# Nanobody recognition of a bacterial DUF503 protein

The site on this bacterial DUF503 domain-containing protein is made largely of β-strands bearing small and aliphatic side chains, bordered by more polar loops. The chemical problem is to cover nonpolar surface closely without burying polar groups that have no partner. All structures and binding effects here come from computation, not experiment.

Target sequence: MHIAMLTITFSLPGCGSLKEKRQRMGGMHERFGRNPSVAVCESGEHNSHDASEWSFVVVAASRREVESLCSRIEDKIQSTVDARIISVTREFL

Starting nanobody: QVQLQESGGGVVGPGGSLRLACAFSGRTSGVQLIAWFRQTPGEERDFVAAIKLEGGATSYGDFVEGRFTITRDNAKNTVNLQMNFLKPEDTADYYCAAIAPDSGGRLYLYWGQGTQVTVSS

Predicted structure:
Amino acid sequence: MHIAMLTITFSLPGCGSLKEKRQRMGGMHERFGRNPSVAVCESGEHNSHDASEWSFVVVAASRREVESLCSRIEDKIQSTVDARIISVTREFL
Amino acid sequence: QVQLQESGGGVVGPGGSLRLACAFSGRTSGVQLIAWFRQTPGEERDFVAAIKLEGGATSYGDFVEGRFTITRDNAKNTVNLQMNFLKPEDTADYYCAAIAPDSGGRLYLYWGQGTQVTVSS
């Protein structure tokens, strides 16, 4: 298996508007947009100001590399994103 | 909806070269990544190469060993796979895939129909 989907849902405590959410969640494409092994987009909660869902598709030469990339995405998000992670789901394709 | 059509497959002797093309059409503005996979009967699809459309960064499967090059034609919605020094074990159906969001923002994997590459002595 050389491809996986990673879906992360977020809570944004104290976020009062969609404009504020975009500011707090901005930079996801910039953080991951240059990685040749990763595609990223906001995949849900578009109309919620205090919740967000983002999906990543990861492609690599081996299952081990796919799993490693998924973990690095999760770690990078945990350390840099101004939101609380509620759930993380991995689906190997 | 993204539609993909592969071309350029055929029969070649060992050490030979082929150039595969993947033309993508439809809702192409959201395509983030184009990848090539290959499959032999009874096997899972193996990763060959990928290119990120923004910035052009590339990655390759380990078995490629520098023999293949993935490129994008910026004037066309086409991604090419140049295959050099072909070996019999490169014989497979080659598929391109596109990763893009649908209208609801969810990423989907769109596949082409495949093109056969046969390397025979």

Numbering runs sequentially along each chain, not by an antibody scheme. Every swap is in the nanobody, and each variant is built on and compared with the reference, the best design so far. The first reference is the starting nanobody, which has no reliably predicted binding orientation.

## 1. S59→T and G105→I

Per the model, S59→T in CDR2 together with G105→I in CDR3 probably impairs recognition of the target. Both add β-branched side chains, which restrict the backbone. Neither design docks convincingly, and the effects of the swaps cannot be separated.

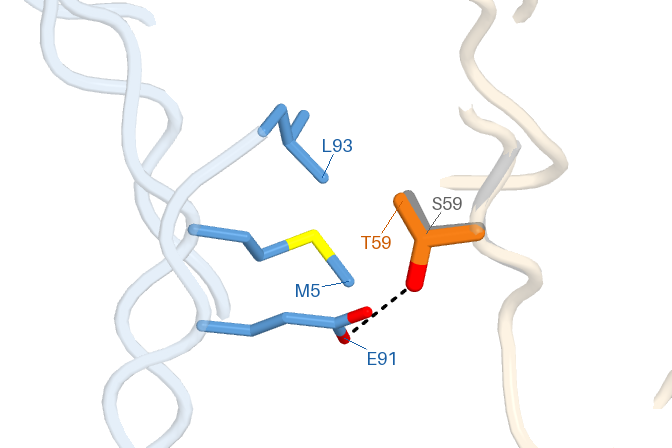
S59→T near target M5, E91 and L93, with the old binder overlaid on the new pose; close-ups show old side chains gray, new ones orange and target residues blue. Throughout, dashed lines are the polar contacts of just the one model drawn; a bond that most other predictions lack is treated as absent in the text.

## 2. A57→L

With A57→L in CDR2, predicted binding appears unaffected. Leucine offers more nonpolar surface than alanine, but the nanobody still finds no dependable orientation. The swap is not kept.

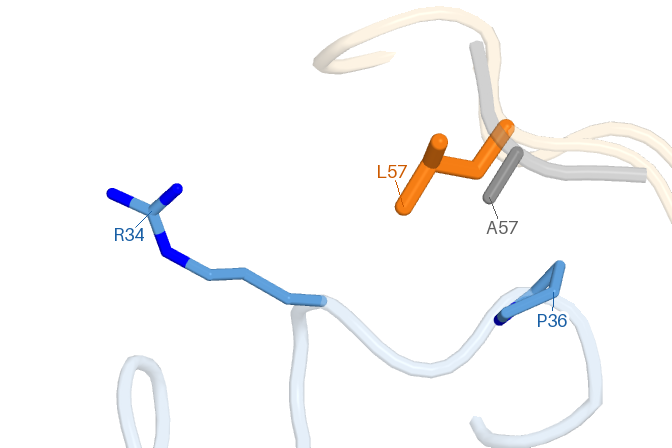
A57→L with target R34 and P36.

## 3. Q32→N and K52→L

The computed change in binding for Q32→N in CDR1 plus K52→L in CDR2 is essentially nil. One shortens an amide side chain and the other removes a positive charge. Docking remains uncertain, and opposing effects could be cancelling. Neither is kept.

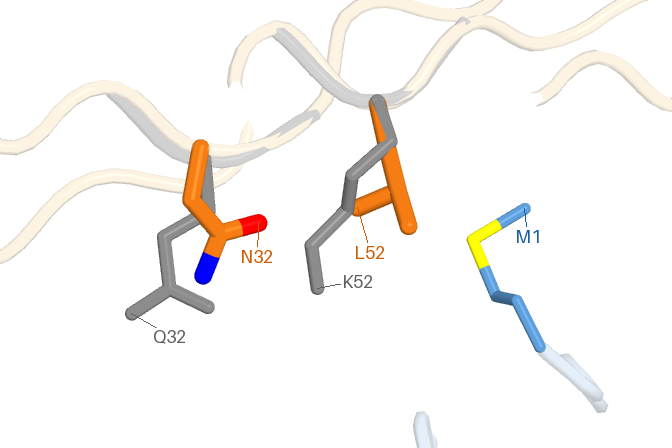
K52→L and Q32→N with target M1, the old binder overlaid on the new pose.

## 4. K52→S

The K52→S variant is expected to bind more weakly than the reference. Serine gives up both the charge and the reach of this CDR2 lysine. Since the leucine-containing variant holds level, length may matter, but there are no trustworthy contacts to check this against.

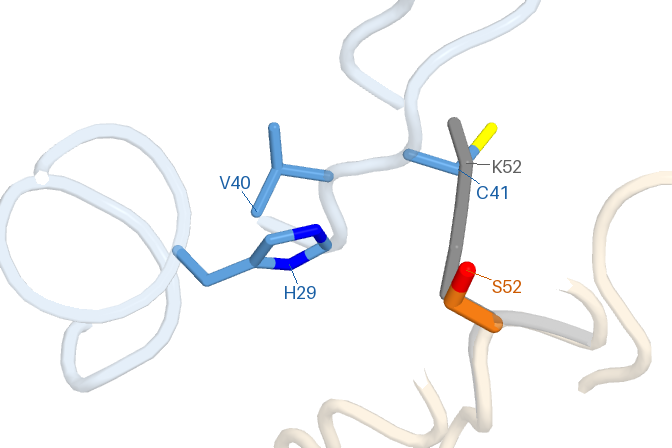
K52→S with target H29, V40 and C41, the old binder overlaid on the new pose.

## 5. A57→V

The sequence containing A57→V is predicted to bind more loosely. Valine branches closer to the CDR2 backbone than leucine does and may fit less easily, though the placement is too uncertain to say.

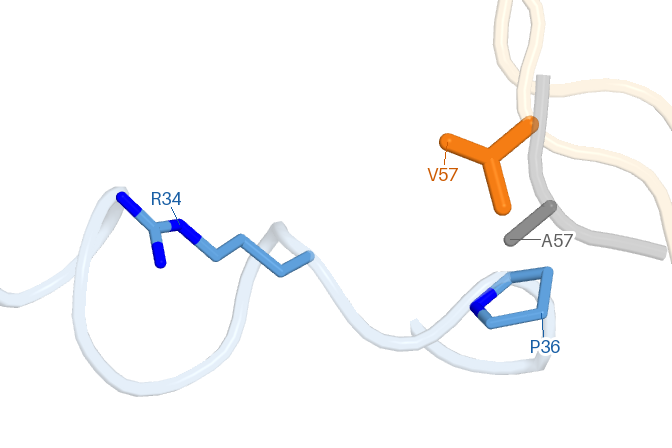
A57→V with target R34 and P36.

## 6. L107→K

In the L107→K variant, modelled recognition is about the same. A defined pose does emerge: this CDR3 lysine forms backbone-to-backbone hydrogen bonds with target G33 and V40, bonds to the backbone of target P36, and rests against target P36, V38 and A39. These contacts bring no net gain, so leucine stays.

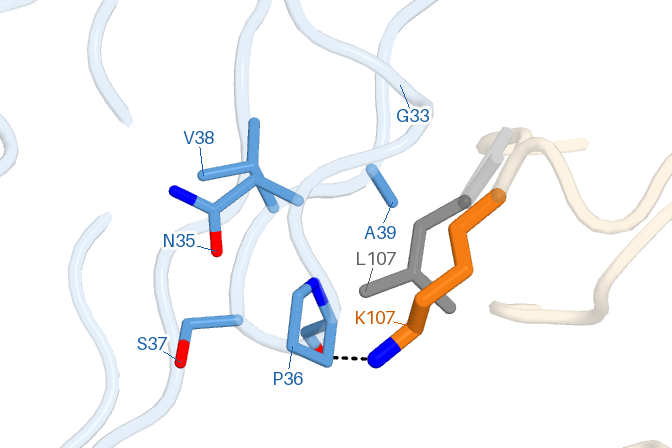
L107→K with target G33, P36, V38 and A39, the old binder overlaid on the new pose.

## 7. Q32→E

The model suggests that Q32→E impairs recognition. Glutamate keeps the shape of this CDR1 glutamine but adds a negative charge and loses the side chain's hydrogen-bond donor. With neither design reliably placed, the cause remains open.

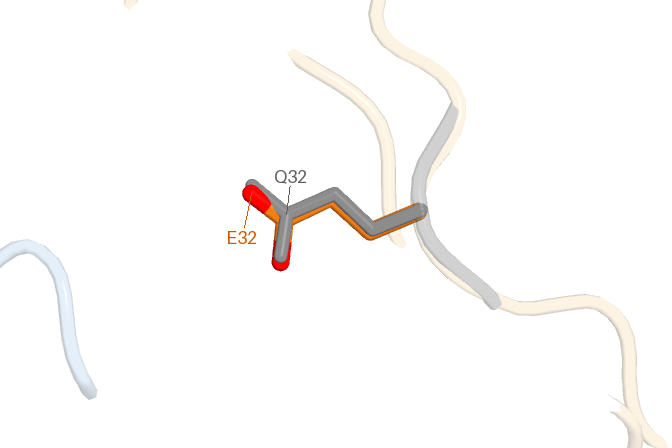
Q32→E, with no target residue close enough to draw.

## 8. Q32→Y and A57→L

With Q32→Y in CDR1 and A57→L in CDR2, predicted binding appears diminished. No credible pose forms. Because A57→L alone is neutral, the bulky tyrosine is the likelier cause.

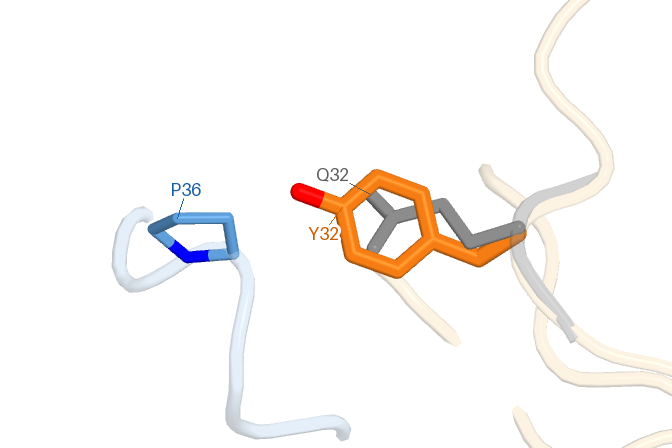
Q32→Y with target P36, the old binder overlaid on the new pose.

## 9. A50→Y

For A50→Y, the computed change in binding is a decrease. A large ring at the base of CDR2 could crowd neighboring nanobody residues, but docking is unresolved before and after, so this is conjecture.

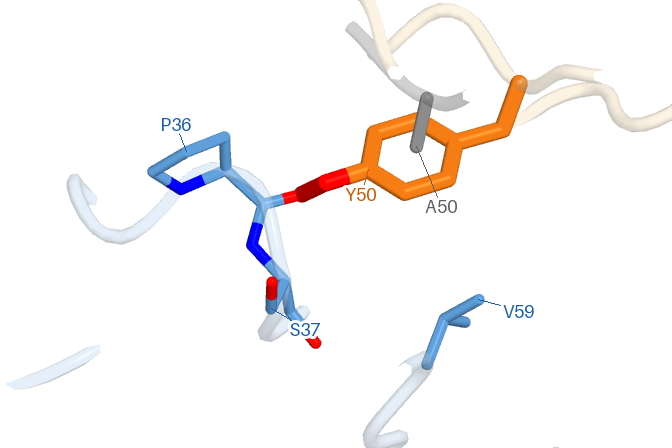
A50→Y with target P36, S37 and V59.

## 10. L33→K

The L33→K variant is expected to bind more weakly than the reference. It puts a charge in place of a hydrophobic CDR1 side chain, which would be costly if buried. No dependable contacts are available to confirm that.

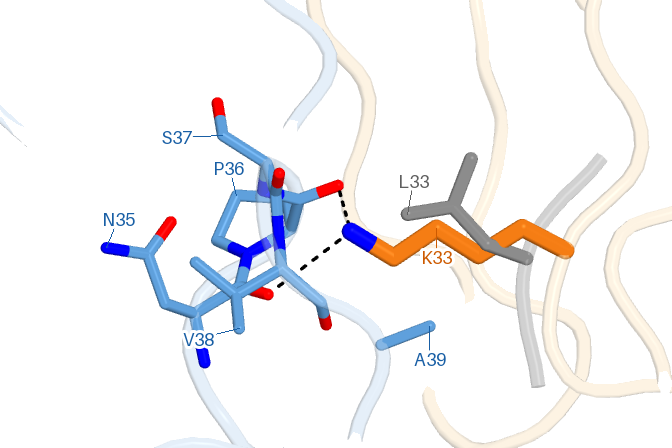
L33→K with target residues N35 through A39.

## 11. A57→F

The sequence containing A57→F is predicted to bind more tightly, and it becomes the reference. The nanobody now settles into a defined pose, with this CDR2 phenylalanine against target R34 and P36. A flat ring can lie along an arginine side chain and a proline ring, which may explain why it helps where leucine and valine do not.

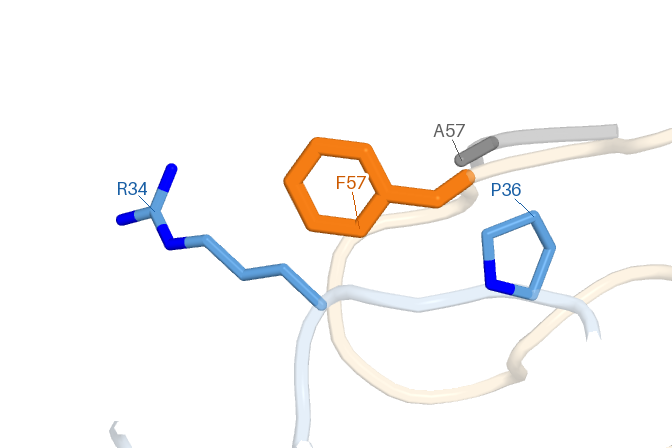
A57→F with target R34 and P36.

## 12. L107→F

In the L107→F variant, modelled recognition is better. In the reference's pose, this CDR3 leucine touches target A39, V40, C41, S55, F56 and V57, and phenylalanine meets the same residues. The ring presumably covers this largely nonpolar strand surface more fully, although nanobody I99 loses contact with target A39. F107 is carried forward.

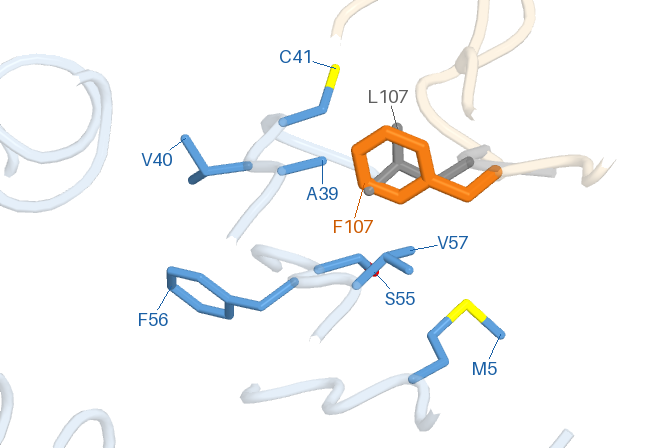
L107→F with target A39, V40, C41, S55, F56 and V57.

## 13. I99→L

Per the model, I99→L probably impairs recognition severely. The CDR3 isoleucine sits against target V57, whereas with leucine the complex no longer has a reliable pose. The two are isomers, so shape is the likely issue: isoleucine's β-branch may fit the target or brace the loop. I99 stays.

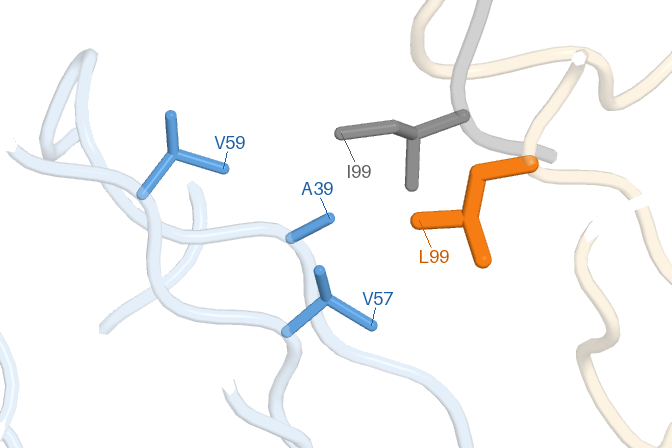
I99→L with target A39, V57 and V59.

## 14. G55→Y

With G55→Y, predicted binding appears greatly enhanced. The CDR2 glycine makes no persistent contact, while tyrosine reaches target G33 and R34. Target G33 has no side chain, plausibly letting the ring lie close to the backbone and alongside the arginine. This variant is the new reference.

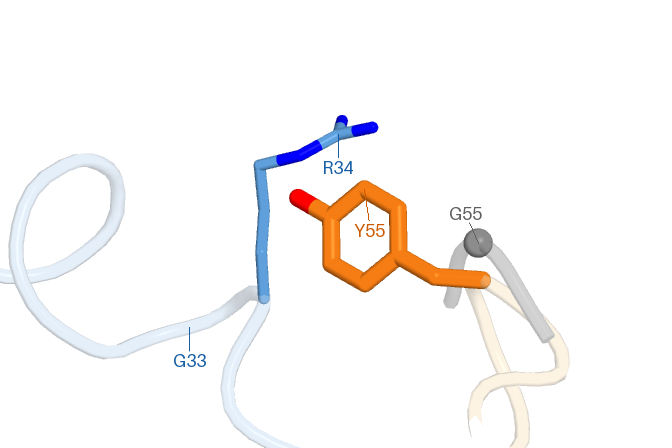
G55→Y with target G33 and R34.

## 15. Y55→T

The computed change in binding for Y55→T is a decrease. Threonine gives up the tyrosine's contact with target G33 and only grazes target R34. A new hydrogen bond from nanobody E44 to the backbone of target M1 does not compensate. Threonine also has a hydroxyl, so the ring's breadth and reach seem to be what count, and Y55 stays.

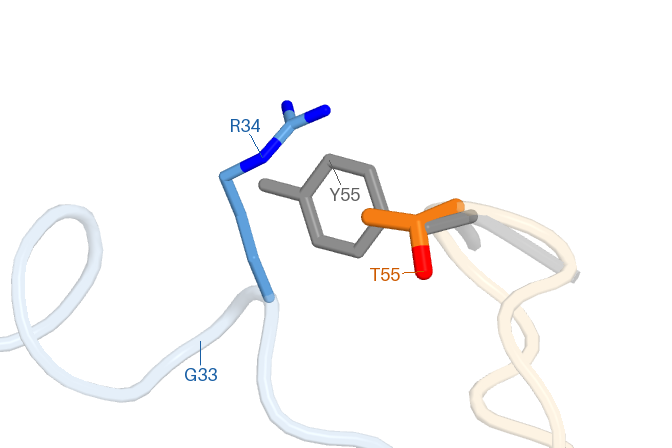
Y55→T with target G33 and R34.

## 16. G104→L

The G104→L variant is expected to bind more strongly than the reference, and replaces it. Both residues hydrogen-bond to target H46 through their own backbone, and nanobody F107 loses touch with target F56. The contacts therefore do not explain the gain. Replacing glycine may make CDR3 less flexible and cheaper to order on binding.

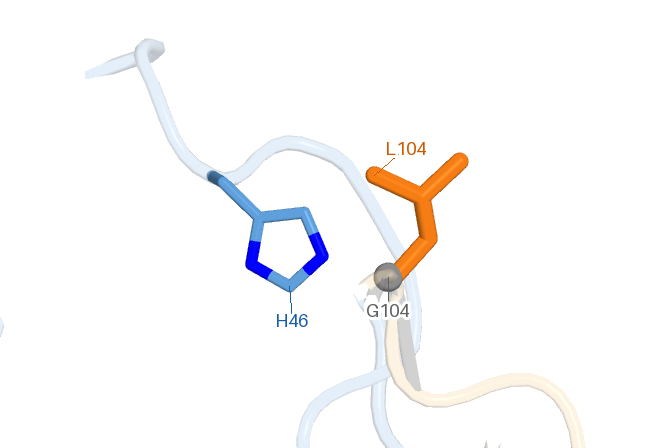
G104→L with target H46.

## 17. F57→P and L109→V

The sequence containing F57→P in CDR2 and L109→V in CDR3 is predicted to bind more tightly. Proline keeps the contact with target P36 but releases target R34, which nanobody Y55 already covers. Valine touches target I3 as leucine does, and framework W111 now reaches that residue too. A stiffer CDR2 or closer packing around target I3 could be responsible, but neither swap is tested alone. Both are carried forward.

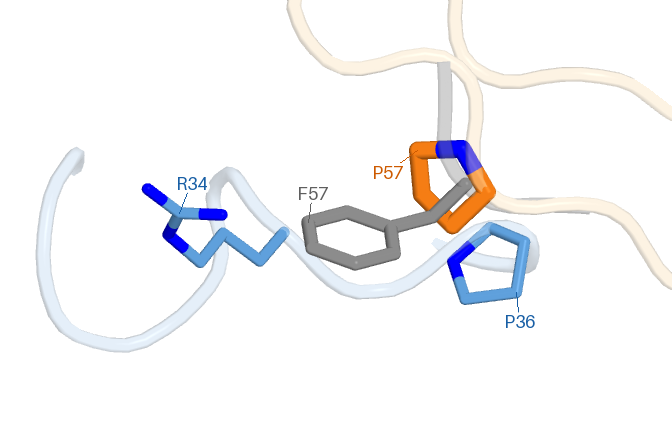
F57→P with target R34 and P36.

## 18. I99→W and F107→W

In the variant with I99→W and F107→W, both in CDR3, modelled recognition is much poorer. W99 keeps target V57 and adds target I3. W107 adds target M5 and hydrogen-bonds to target S55, while nanobody L33 gains target V59 and nanobody K52 packs against target V38 and A39.

Elsewhere, nanobody F37 loses target H2, V109 loses target I3, and L104 loses its hydrogen bond to target H46. The indoles seem to shift the interface out of its fit, though neither can be blamed individually. The reference stands.

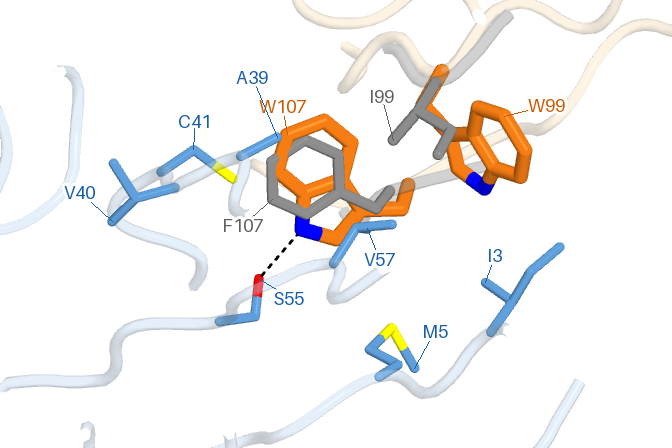
F107→W and I99→W with target I3, M5, A39, C41, S55 and V57.

## 19. L33→Y

The model indicates that L33→Y strongly impairs recognition. The CDR1 leucine rests on target A39, whereas tyrosine lies against target V57 and V59 and hydrogen-bonds to the backbone of target S37. Nanobody S59 gains a bond to the backbone of target A61, and nanobody I99 and R106 reach target I3 and S43, respectively.

However, nanobody Q32 loses its bond to the backbone of target V40, and framework F37 and F47 lose target H2 and A60. The larger side chain apparently displaces the nanobody, so leucine stays.

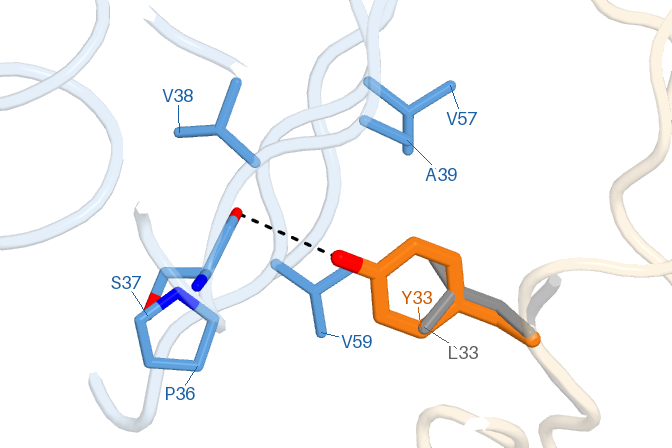
L33→Y with target S37, A39, V57 and V59, the old binder overlaid on the new pose.

## The resulting design

The best design is variant 17, which differs from the start by G55→Y, A57→P, G104→L, L107→F and L109→V. Its predicted binding is far better, and its interface is modelled with confidence.

Final nanobody: QVQLQESGGGVVGPGGSLRLACAFSGRTSGVQLIAWFRQTPGEERDFVAAIKLEYGPTSYGDFVEGRFTITRDNAKNTVNLQMNFLKPEDTADYYCAAIAPDSLGRFYVYWGQGTQVTVSS

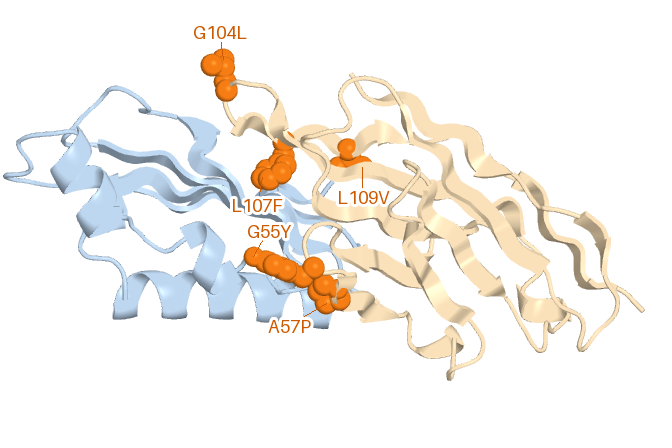
The final complex, with the target pale blue, the nanobody pale orange and side chains that differ from the start as orange spheres.

## What this target wants from a binder

The predictions favor closely fitted hydrophobic residues over the target's strands. Nanobody F107 spans target A39, V40, C41, S55 and V57, supported by I99 on target V57, L33 on target A39 and P101 on target C41. Nanobody V109, W111 and F37 gather around target I3, while framework F47 covers target H2, V59, A60 and A61.

At the target loop from G33 to P36, they favor an aromatic ring at nanobody position 55 and a ring at 57, either phenylalanine or, alongside V109, proline. Leucine is preferred to glycine at nanobody position 104.

The modelled polar contacts mostly involve the target's backbone: nanobody Q32 bonds to it at V40, and K52 at G33 and V38. Nanobody D46 also bonds to target H2, and the L104 backbone to target H46. Nanobody D62 sits near the like-charged target E65, a possible repulsion that no variant tests.

The predictions argue against leucine at nanobody position 99, paired tryptophans at 99 and 107, tyrosine or lysine at 33, and small residues at 55. Extra contacts from a larger side chain are a poor trade when they disturb the fit elsewhere.